The target is a putative auto-transporter adhesin head GIN domain-containing protein from Hyphomonadaceae.

Target sequence: MRKSVIIASSIAAFALSASLYSASADTTQVYNLSGFDELDISAGVSVKFVRAPQHSITADFERGGPEDVKVRLDGDRLYLSRKSTKGWGNKVRVKFTVTGPELNEIEASSGSSLLAEGLESGPMEIDVSSGAAVSVHGACTRLEVKASSGGSANAKGLTCETVQAKASSGGSVKAYASDAASSKTSSGGSVDIYGNPESRSANKSMSGGSTAFHGG

Starting minibinder sequence: MEKLYKFLRKFLSEAFKDPEFKKEFKEFLEEYKRYLEEDDPNKKYILIQKVMKFLAQYMDPEEIDELLSLLMEVSEEEMEELYEFMKEEYNQ

Predicted structure:
Amino acid sequence: MRKSVIIASSIAAFALSASLYSASADTTQVYNLSGFDELDISAGVSVKFVRAPQHSITADFERGGPEDVKVRLDGDRLYLSRKSTKGWGNKVRVKFTVTGPELNEIEASSGSSLLAEGLESGPMEIDVSSGAAVSVHGACTRLEVKASSGGSANAKGLTCETVQAKASSGGSVKAYASDAASSKTSSGGSVDIYGNPESRSANKSMSGGSTAFHGG
Amino acid sequence: MEKLYKFLRKFLSEAFKDPEFKKEFKEFLEEYKRYLEEDDPNKKYILIQKVMKFLAQYMDPEEIDELLSLLMEVSEEEMEELYEFMKEEYNQ
Repeated sequence: MRKSVIIASSIAAFALSASLYSASADTTQVYNLSGFDELDISAGVSVKFVRAPQHSITADFERGGPEDVKVRLDGDRLYLSRKSTKGWGNKVRVKFTVTGPELNEIEASSGSSLLAEGLESGPMEIDVSSGAAVSVHGACTRLEVKASSGGSANAKGLTCETVQAKASSGGSVKAYASDAASSKTSSGGSVDIYGNPESRSANKSMSGGSTAFHGG
Repeated sequence: MEKLYKFLRKFLSEAFKDPEFKKEFKEFLEEYKRYLEEDDPNKKYILIQKVMKFLAQYMDPEEIDELLSLLMEVSEEEMEELYEFMKEEYNQ
């Protein structure tokens, strides 16, 4: 909720209308939800996650408002998306900023984007599809990452001990593994593994794809 | 390509009425062209990702799904034709 009125200002409403606040055309909404460590984003939303001790969720609207997005917590999974609207003038433009002590599972689809920073995780799962893009930074012990249908997962900045990567249908994965990595690719999928792991394997299906292992 | 062009023309005709969108679209076109000229074996899919990243934020979920479906059918050589189409729409 934004500040909106001045004391006793009921009377001077017109003088203040400058509107009143302007408050910027931009609107900020806070959601009081906690307990999540999984994130599911879709429908073109832009999300930044930063690891922090407290859960917080804020949405900054350049266009539209809270009635135009879906924010839902189901168990440990936070869903962030946009509602269908009609006509150009009703399209929402929103950026979510999310914090929490853990983020262990990420699903991004339908053109959404996520930048996640400061992750410290044991097992981590990332699934990116339908033209979505995810970039993650931090550390983990075991990463499972999948990219498909033009999705892009850039986990090069997430230093993990082991990585299992799959890329198909034009999906692209970049990941870092210090000890072991395996990949499966098909249909134009691309996997790039960094960190020069000692144990490595790559399985390419008959429909193509590529895996490259890069030194440190 | 005809279905993709019809979809895009319908969308862009409304979107270009917004001066801010039109300004951002010009920047997007410059980025698309720059990458179109690179020698990258994954060029098609990277260009699709760039189109989705830019346009999806302006579309409803159903529009996003349709756009992706249409883009995935475009061949690598047709990605240059797509650029020329979008440039022509911008200049109208």

All structures, and the effect of every edit, are inferred from computational predictions rather than measured.

One would expect the Asp18Tyr/Asp65Leu mutant to bind the target more weakly than the starting design, which remains the parent sequence. In the binder, loop residue Asp18 forms a salt bridge with target Arg63 and rests on target Trp88, while Asp65 in helix 4 grazes target Ser110. Losing the charge pair may matter, but the mutant cannot be placed reliably on the target, so its contacts are unknown.

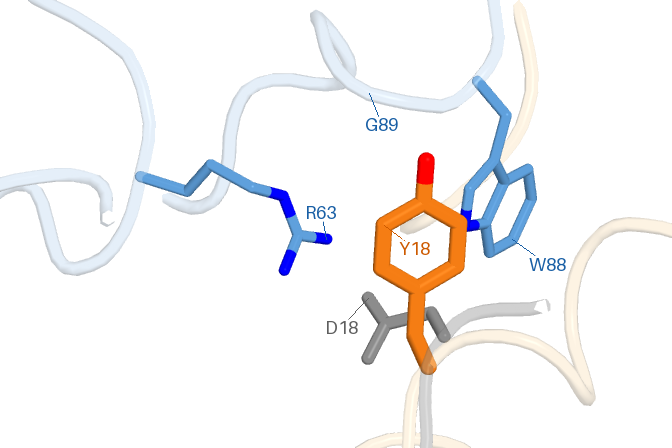
Asp18Tyr beside target Arg63, Trp88 and Gly89, with the old side chain in gray, the new one in orange and target residues in blue. The close-ups each come from a single predicted structure, whose polar contacts are dashed; the description keeps to bonds found in a majority of the models.

If Leu68His is made, binding is likely to be comparable. Both side chains at this helix 4 position lie against target Ser130, and histidine adds a hydrogen bond to the backbone of target Ser149. The bond brings no evident benefit, and the edit is not kept.

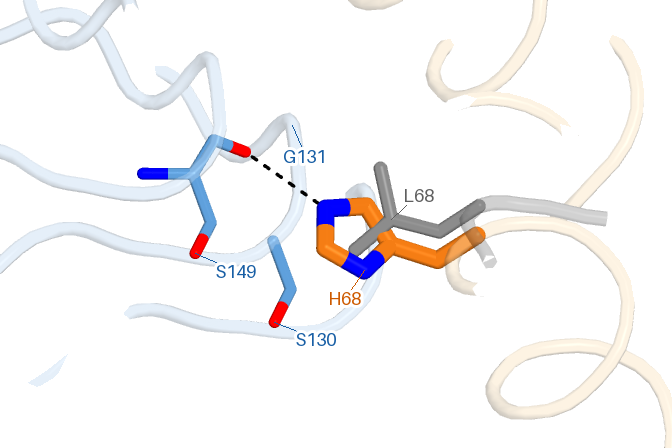
Leu68His with target Ser130, Gly131 and Ser149.

The binder is changed by Glu62Asp, with no net effect predicted for binding. Shortening this helix 4 side chain removes its hydrogen bond to target Ser84. Binder Ala56 also loses touch with target Gly111, and binder Glu63 with target Lys91. These contacts seem dispensable here, and the parent sequence stands.

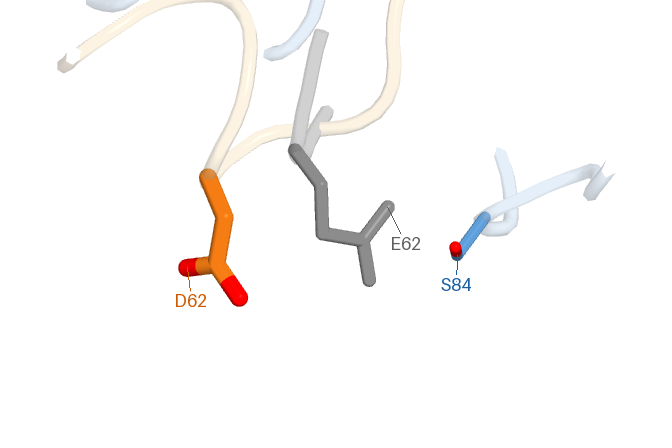
Glu62Asp with target Ser84.

Taken together, Glu14Leu and Tyr45Ser appear binding-neutral in the model. In helix 1, Leu14 packs against target Trp88, which the glutamate only brushes. In helix 3, Ser45 trades the tyrosine's packing on target Gly170 for a hydrogen bond to its backbone. The effects may be small or may cancel, and neither edit is retained.

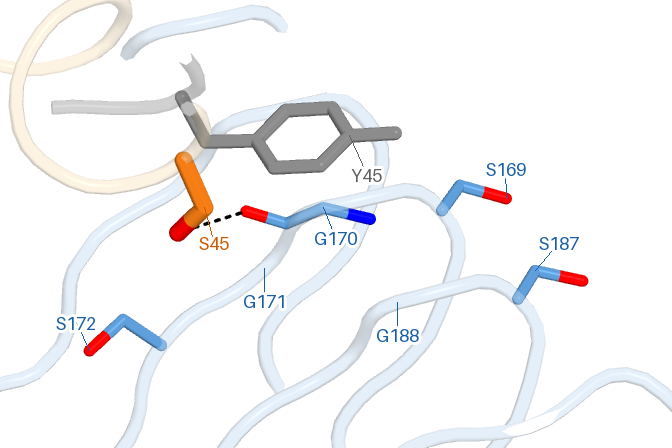
Tyr45Ser with target Ser169, Gly170 and their neighbours.

What Glu24Ser and Tyr45Phe do to predicted binding is leave it as is. Binder helix 2 gives up the salt bridge from Glu24 to target Arg93, while Phe45 covers target Ser169 as well as Gly170. Neither the bridge nor the tyrosine hydroxyl seems essential in this combination. The parent sequence is unchanged.

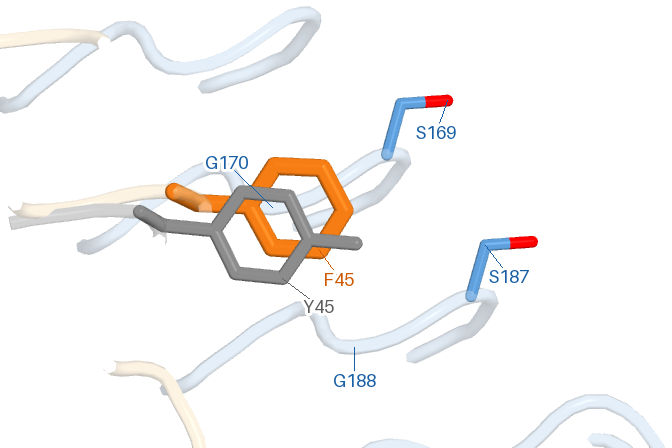
Tyr45Phe with target Ser169, Gly170, Ser187 and Gly188.

Modelling suggests that, upon Glu63His and Leu68Asn, the binder gains a great deal of affinity, and this mutant becomes the parent sequence. In helix 4, His63 replaces a salt bridge to target Lys91 with a hydrogen bond to the backbone of target Gly87 and packing against Trp88, a dual role that suits a polar ring. Asn68 stays against target Ser130 and bonds to the Ser149 backbone. Binder Phe7 and Lys10 now meet Trp88 in place of Ala15, Asp18 and Phe21, and binder Tyr58 pairs backbones with target Asn90. A better fit around this target loop may explain the gain, although neither edit can be credited alone.

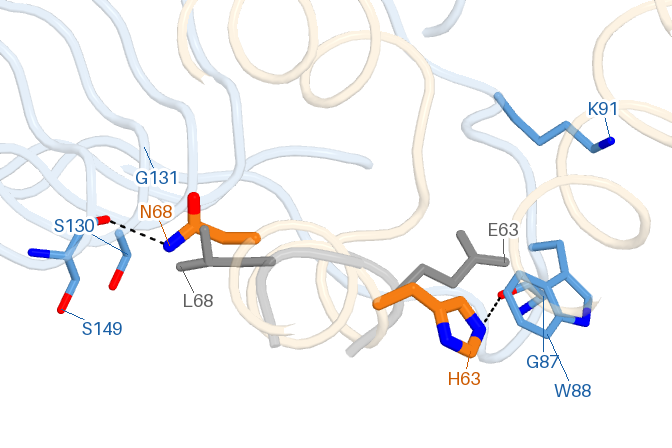
Glu63His and Leu68Asn with target Gly87, Trp88, Lys91, Ser130 and Ser149.

One would expect the Ala15Met mutant to bind more tightly than the parent sequence, and the edit is carried forward. Alanine at this helix 1 position has no lasting contact, whereas methionine reaches target Gly89, plausibly because a long, flexible chain can settle on the backbone that glycine leaves exposed. Binder Phe11 also gains packing on Gly89, and binder Glu62 on target Ser84.

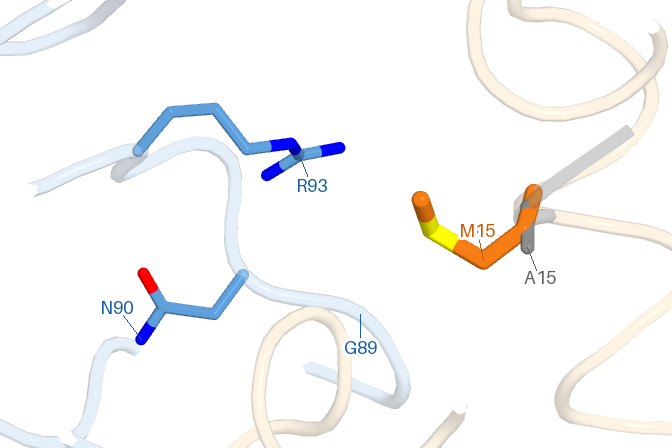
Ala15Met with target Gly89, Asn90 and Arg93.

If Gln57Asp and Tyr58Glu are made, binding is predicted to be poorer. At the end of binder helix 3, position 57 shifts its backbone hydrogen bond from target Arg82 to Asn90, and Glu58 forms a salt bridge with target Arg93 where tyrosine packs against it. However, binder Glu20 loses its bridge to target Arg63, and Phe11 leaves target Gly89. The new pairing may not repay the cost of bringing two acids into the interface, and both edits are dropped.

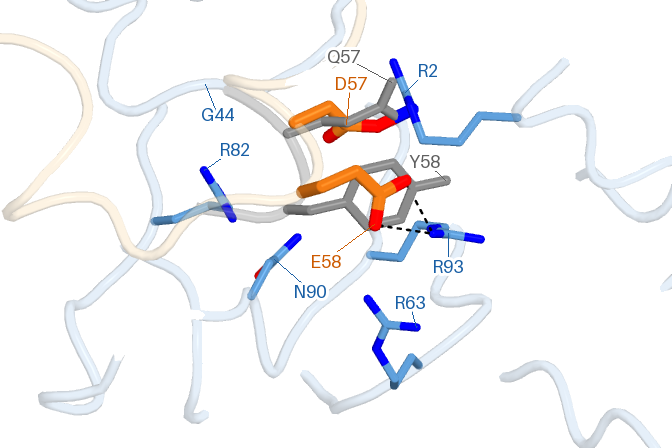
Gln57Asp and Tyr58Glu with target Arg63, Arg82, Asn90 and Arg93.

The binder is changed by Glu14Asp and Glu62Arg, and no net effect on computed binding follows. The hydrogen bond from position 14 moves along the target backbone from Trp88 to Gly89. Arg62 keeps the contacts with target Ser84 and exchanges a salt bridge to Lys86 for bonds to the Lys86 and Gly87 backbone, which may offset the charge reversal. Neither edit is adopted.

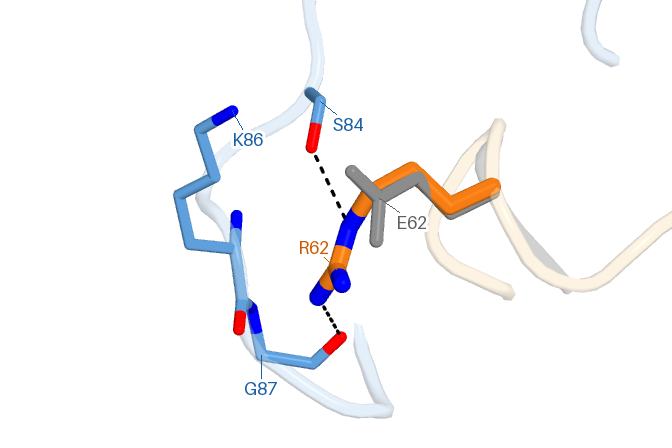
Glu62Arg with target Ser84, Lys86 and Gly87.

Taken on its own, Tyr45Phe appears neutral for predicted binding. Either ring lies on target Gly170, again suggesting that the hydroxyl adds little. The parent sequence keeps its tyrosine.

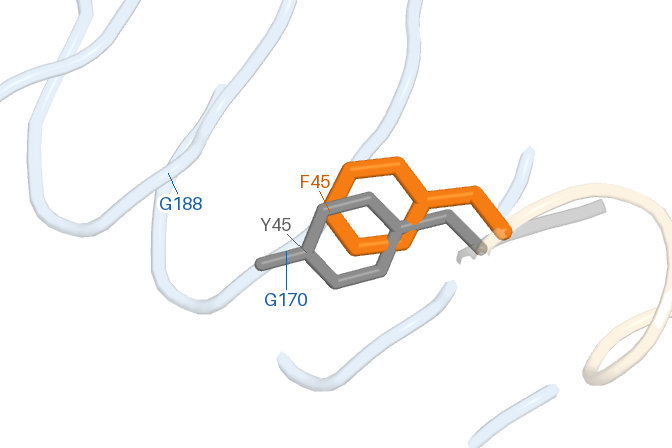
Tyr45Phe with target Gly170 and Gly188.

What Glu20His and Ile64Val do to modelled binding is weaken it greatly, and both are discarded. Glu20 in binder helix 2 pairs with target Arg63, despite lying near the target's own Glu62; histidine loses that bridge and touches target Tyr21. In helix 4, the smaller Val64 keeps target Ser110 but no longer reaches Ala43. Binder Asp60 also loses its hold on target Gly87 and Trp88, and new contacts nearby evidently fail to compensate. Either edit, or both, could be responsible.

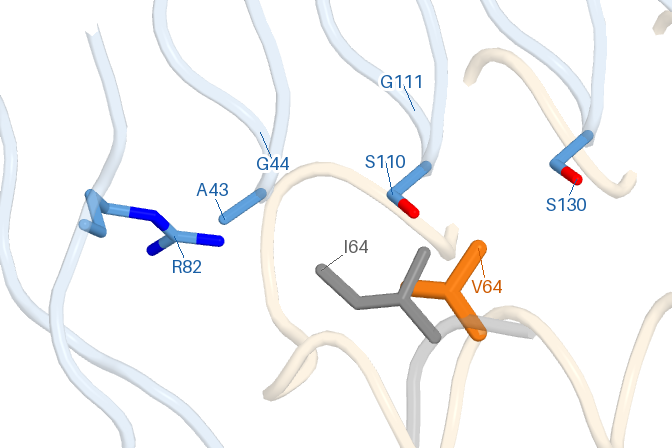
Ile64Val with target Ala43, Ser110 and surrounding residues.

Modelling suggests that, upon Gln49Arg and Tyr90His, the binder retains its affinity. Where glutamine in helix 3 only skims the surface, Arg49 lies along target Gly150 and Ser152 and bonds to the Gly170 backbone. Binder position 90, in helix 5, makes no persistent contact in either form. The added contacts yield no evident gain, and the parent sequence stays.

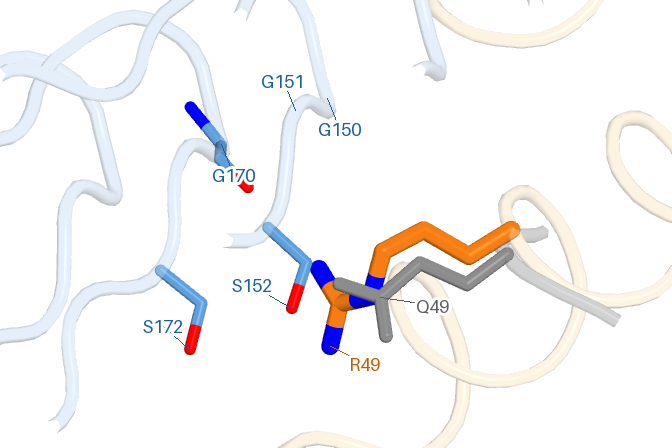
Gln49Arg with target Gly150, Ser152 and Gly170.

One would expect the Asp60Asn mutant to bind about as tightly as the parent sequence. From a binder loop, Asp60 engages the target from Ser84 to Trp88. Asparagine gives up Ser84 and Lys86 but bonds to the backbone of Thr85, Gly87 and Trp88, while binder Glu14 gains contacts with target Trp88 and Gly89. Hydrogen bonding may thus matter more than charge here. Asp60 is retained.

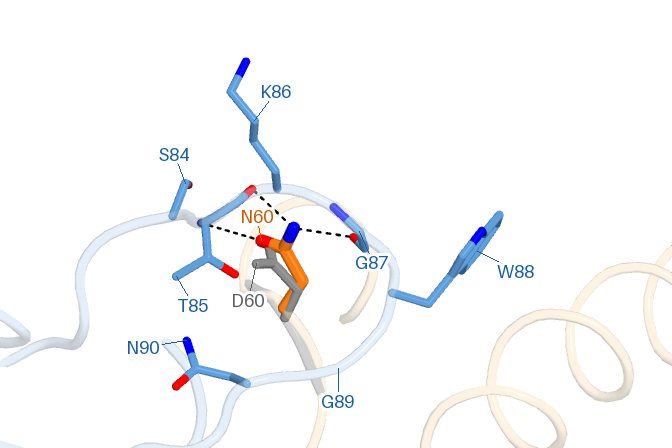
Asp60Asn with the target loop from Ser84 to Asn90.

If Asn68His is made, predicted binding is poorer, so Asn68 stays. Histidine preserves the contact with target Ser130 and the bond to the Ser149 backbone, and even adds packing on Ser149, so the contacts do not explain the loss. Since histidine only matches leucine in the starting design, the compact amide may simply fit best.

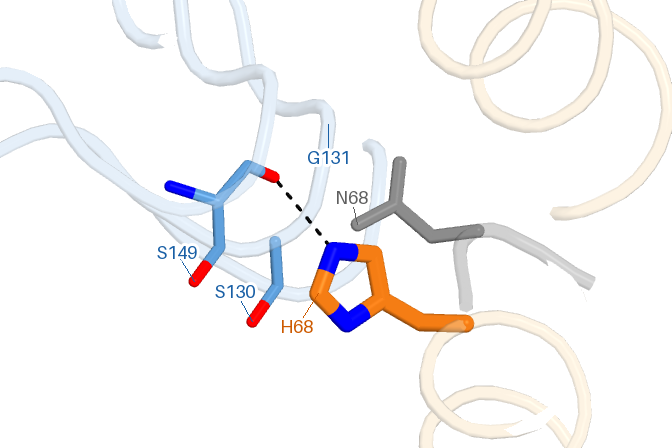
Asn68His with target Ser130, Gly131 and Ser149.

The binder is changed by Glu20Asp, and no net effect on binding is expected. The shorter acid still pairs with target Arg63 and no longer sits close to target Glu62. Either carboxylate seems to serve, and the edit is not carried forward.

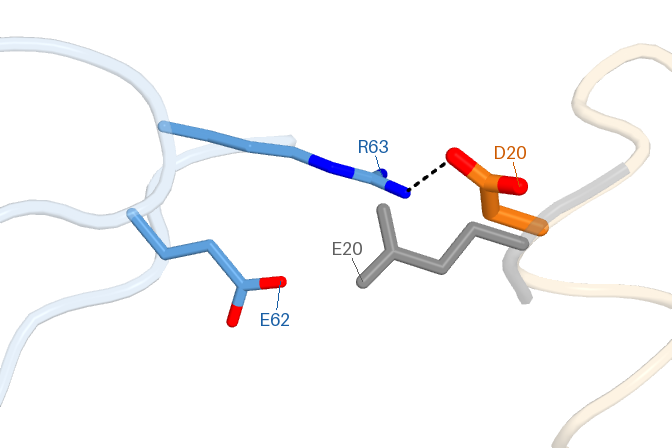
Glu20Asp with target Glu62 and Arg63.

Taken together, Met59Trp and His63Gln appear to disfavor binding strongly in the model. Trp59, in a binder loop, keeps the backbone hydrogen bond to target Arg82 but gains no contact for its bulk. Gln63 loses the histidine's contacts with target Gly87 and Trp88, and the links from binder Phe11, Glu20 and Tyr58 to target Gly89, Arg63 and Asn90, respectively, also disappear. This fits an important role for His63, though the tryptophan could itself disturb the interface. Neither edit is kept.

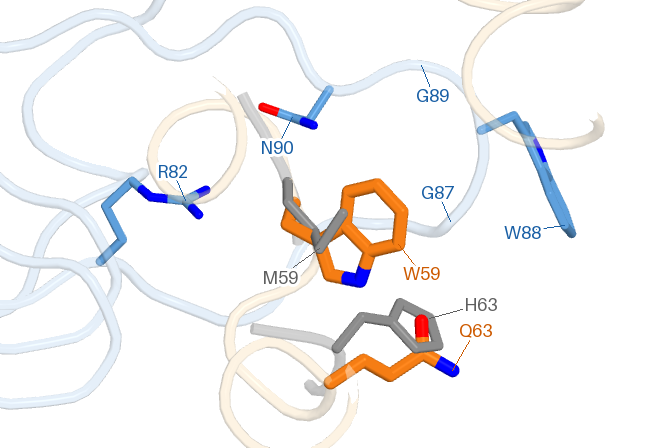
Met59Trp and His63Gln with target Arg82, Gly87 and Trp88.

What Asn42Arg and Tyr58Ser do to predicted binding is strengthen it, and both enter the parent sequence. Asn42, in a binder loop, scarcely reaches target Ser190, whereas the longer arginine lies against it and donates hydrogen bonds to the backbone of target Gly170 and Gly188. Ser58 keeps the backbone pairing with target Asn90 and replaces packing on Arg93 with a hydrogen bond. Binder Gln57 now rests on Arg93 and binder Asp18 on target Lys91, although Phe11 leaves target Gly89. The gain could arise at either site.

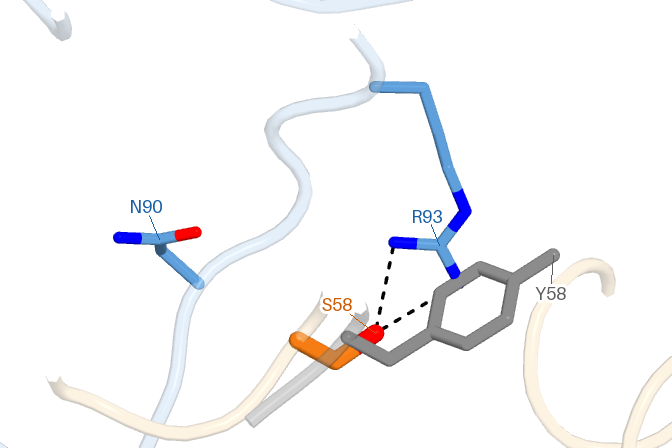
Tyr58Ser with target Asn90 and Arg93.

The best design overall carries Ala15Met, Asn42Arg, Tyr58Ser, Glu63His and Leu68Asn. It is predicted to bind far better than the starting design, through a confidently modelled interface.

Final sequence: MEKLYKFLRKFLSEMFKDPEFKKEFKEFLEEYKRYLEEDDPRKKYILIQKVMKFLAQSMDPEHIDELNSLLMEVSEEEMEELYEFMKEEYNQ

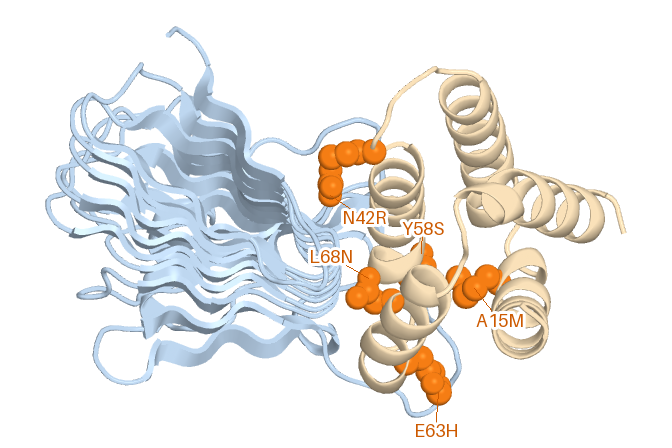
The final complex, with the target in pale blue, the binder in pale orange and side chains that differ from the start as orange spheres.

The predictions favor a binder that surrounds the target loop from Ser84 to Asn90 and makes use of its exposed backbone. Binder Phe7, Lys10, Phe11 and His63 pack around target Trp88, with histidine also bonding to Gly87. A long nonpolar side chain suits position 15, the only retained edit whose benefit is isolated, and a short hydrogen-bonding one, aspartate or asparagine, suits position 60. Against the target's serine- and glycine-rich turns, the favored design offers asparagine at 68, isoleucine at 64 and arginine at 42, the last tested only together with serine at 58. It also keeps acids at 18 and 20 facing target Arg63.

Binder positions 14, 45, 49 and 62 appear tolerant, and extra contacts alone do not assure a predicted gain. The models disfavor histidine in place of Asn68. On the less certain evidence of paired edits, they also argue against removing the acids at 18 or 20, placing acids at both 57 and 58, shortening Ile64, and replacing His63 while adding bulk at 59.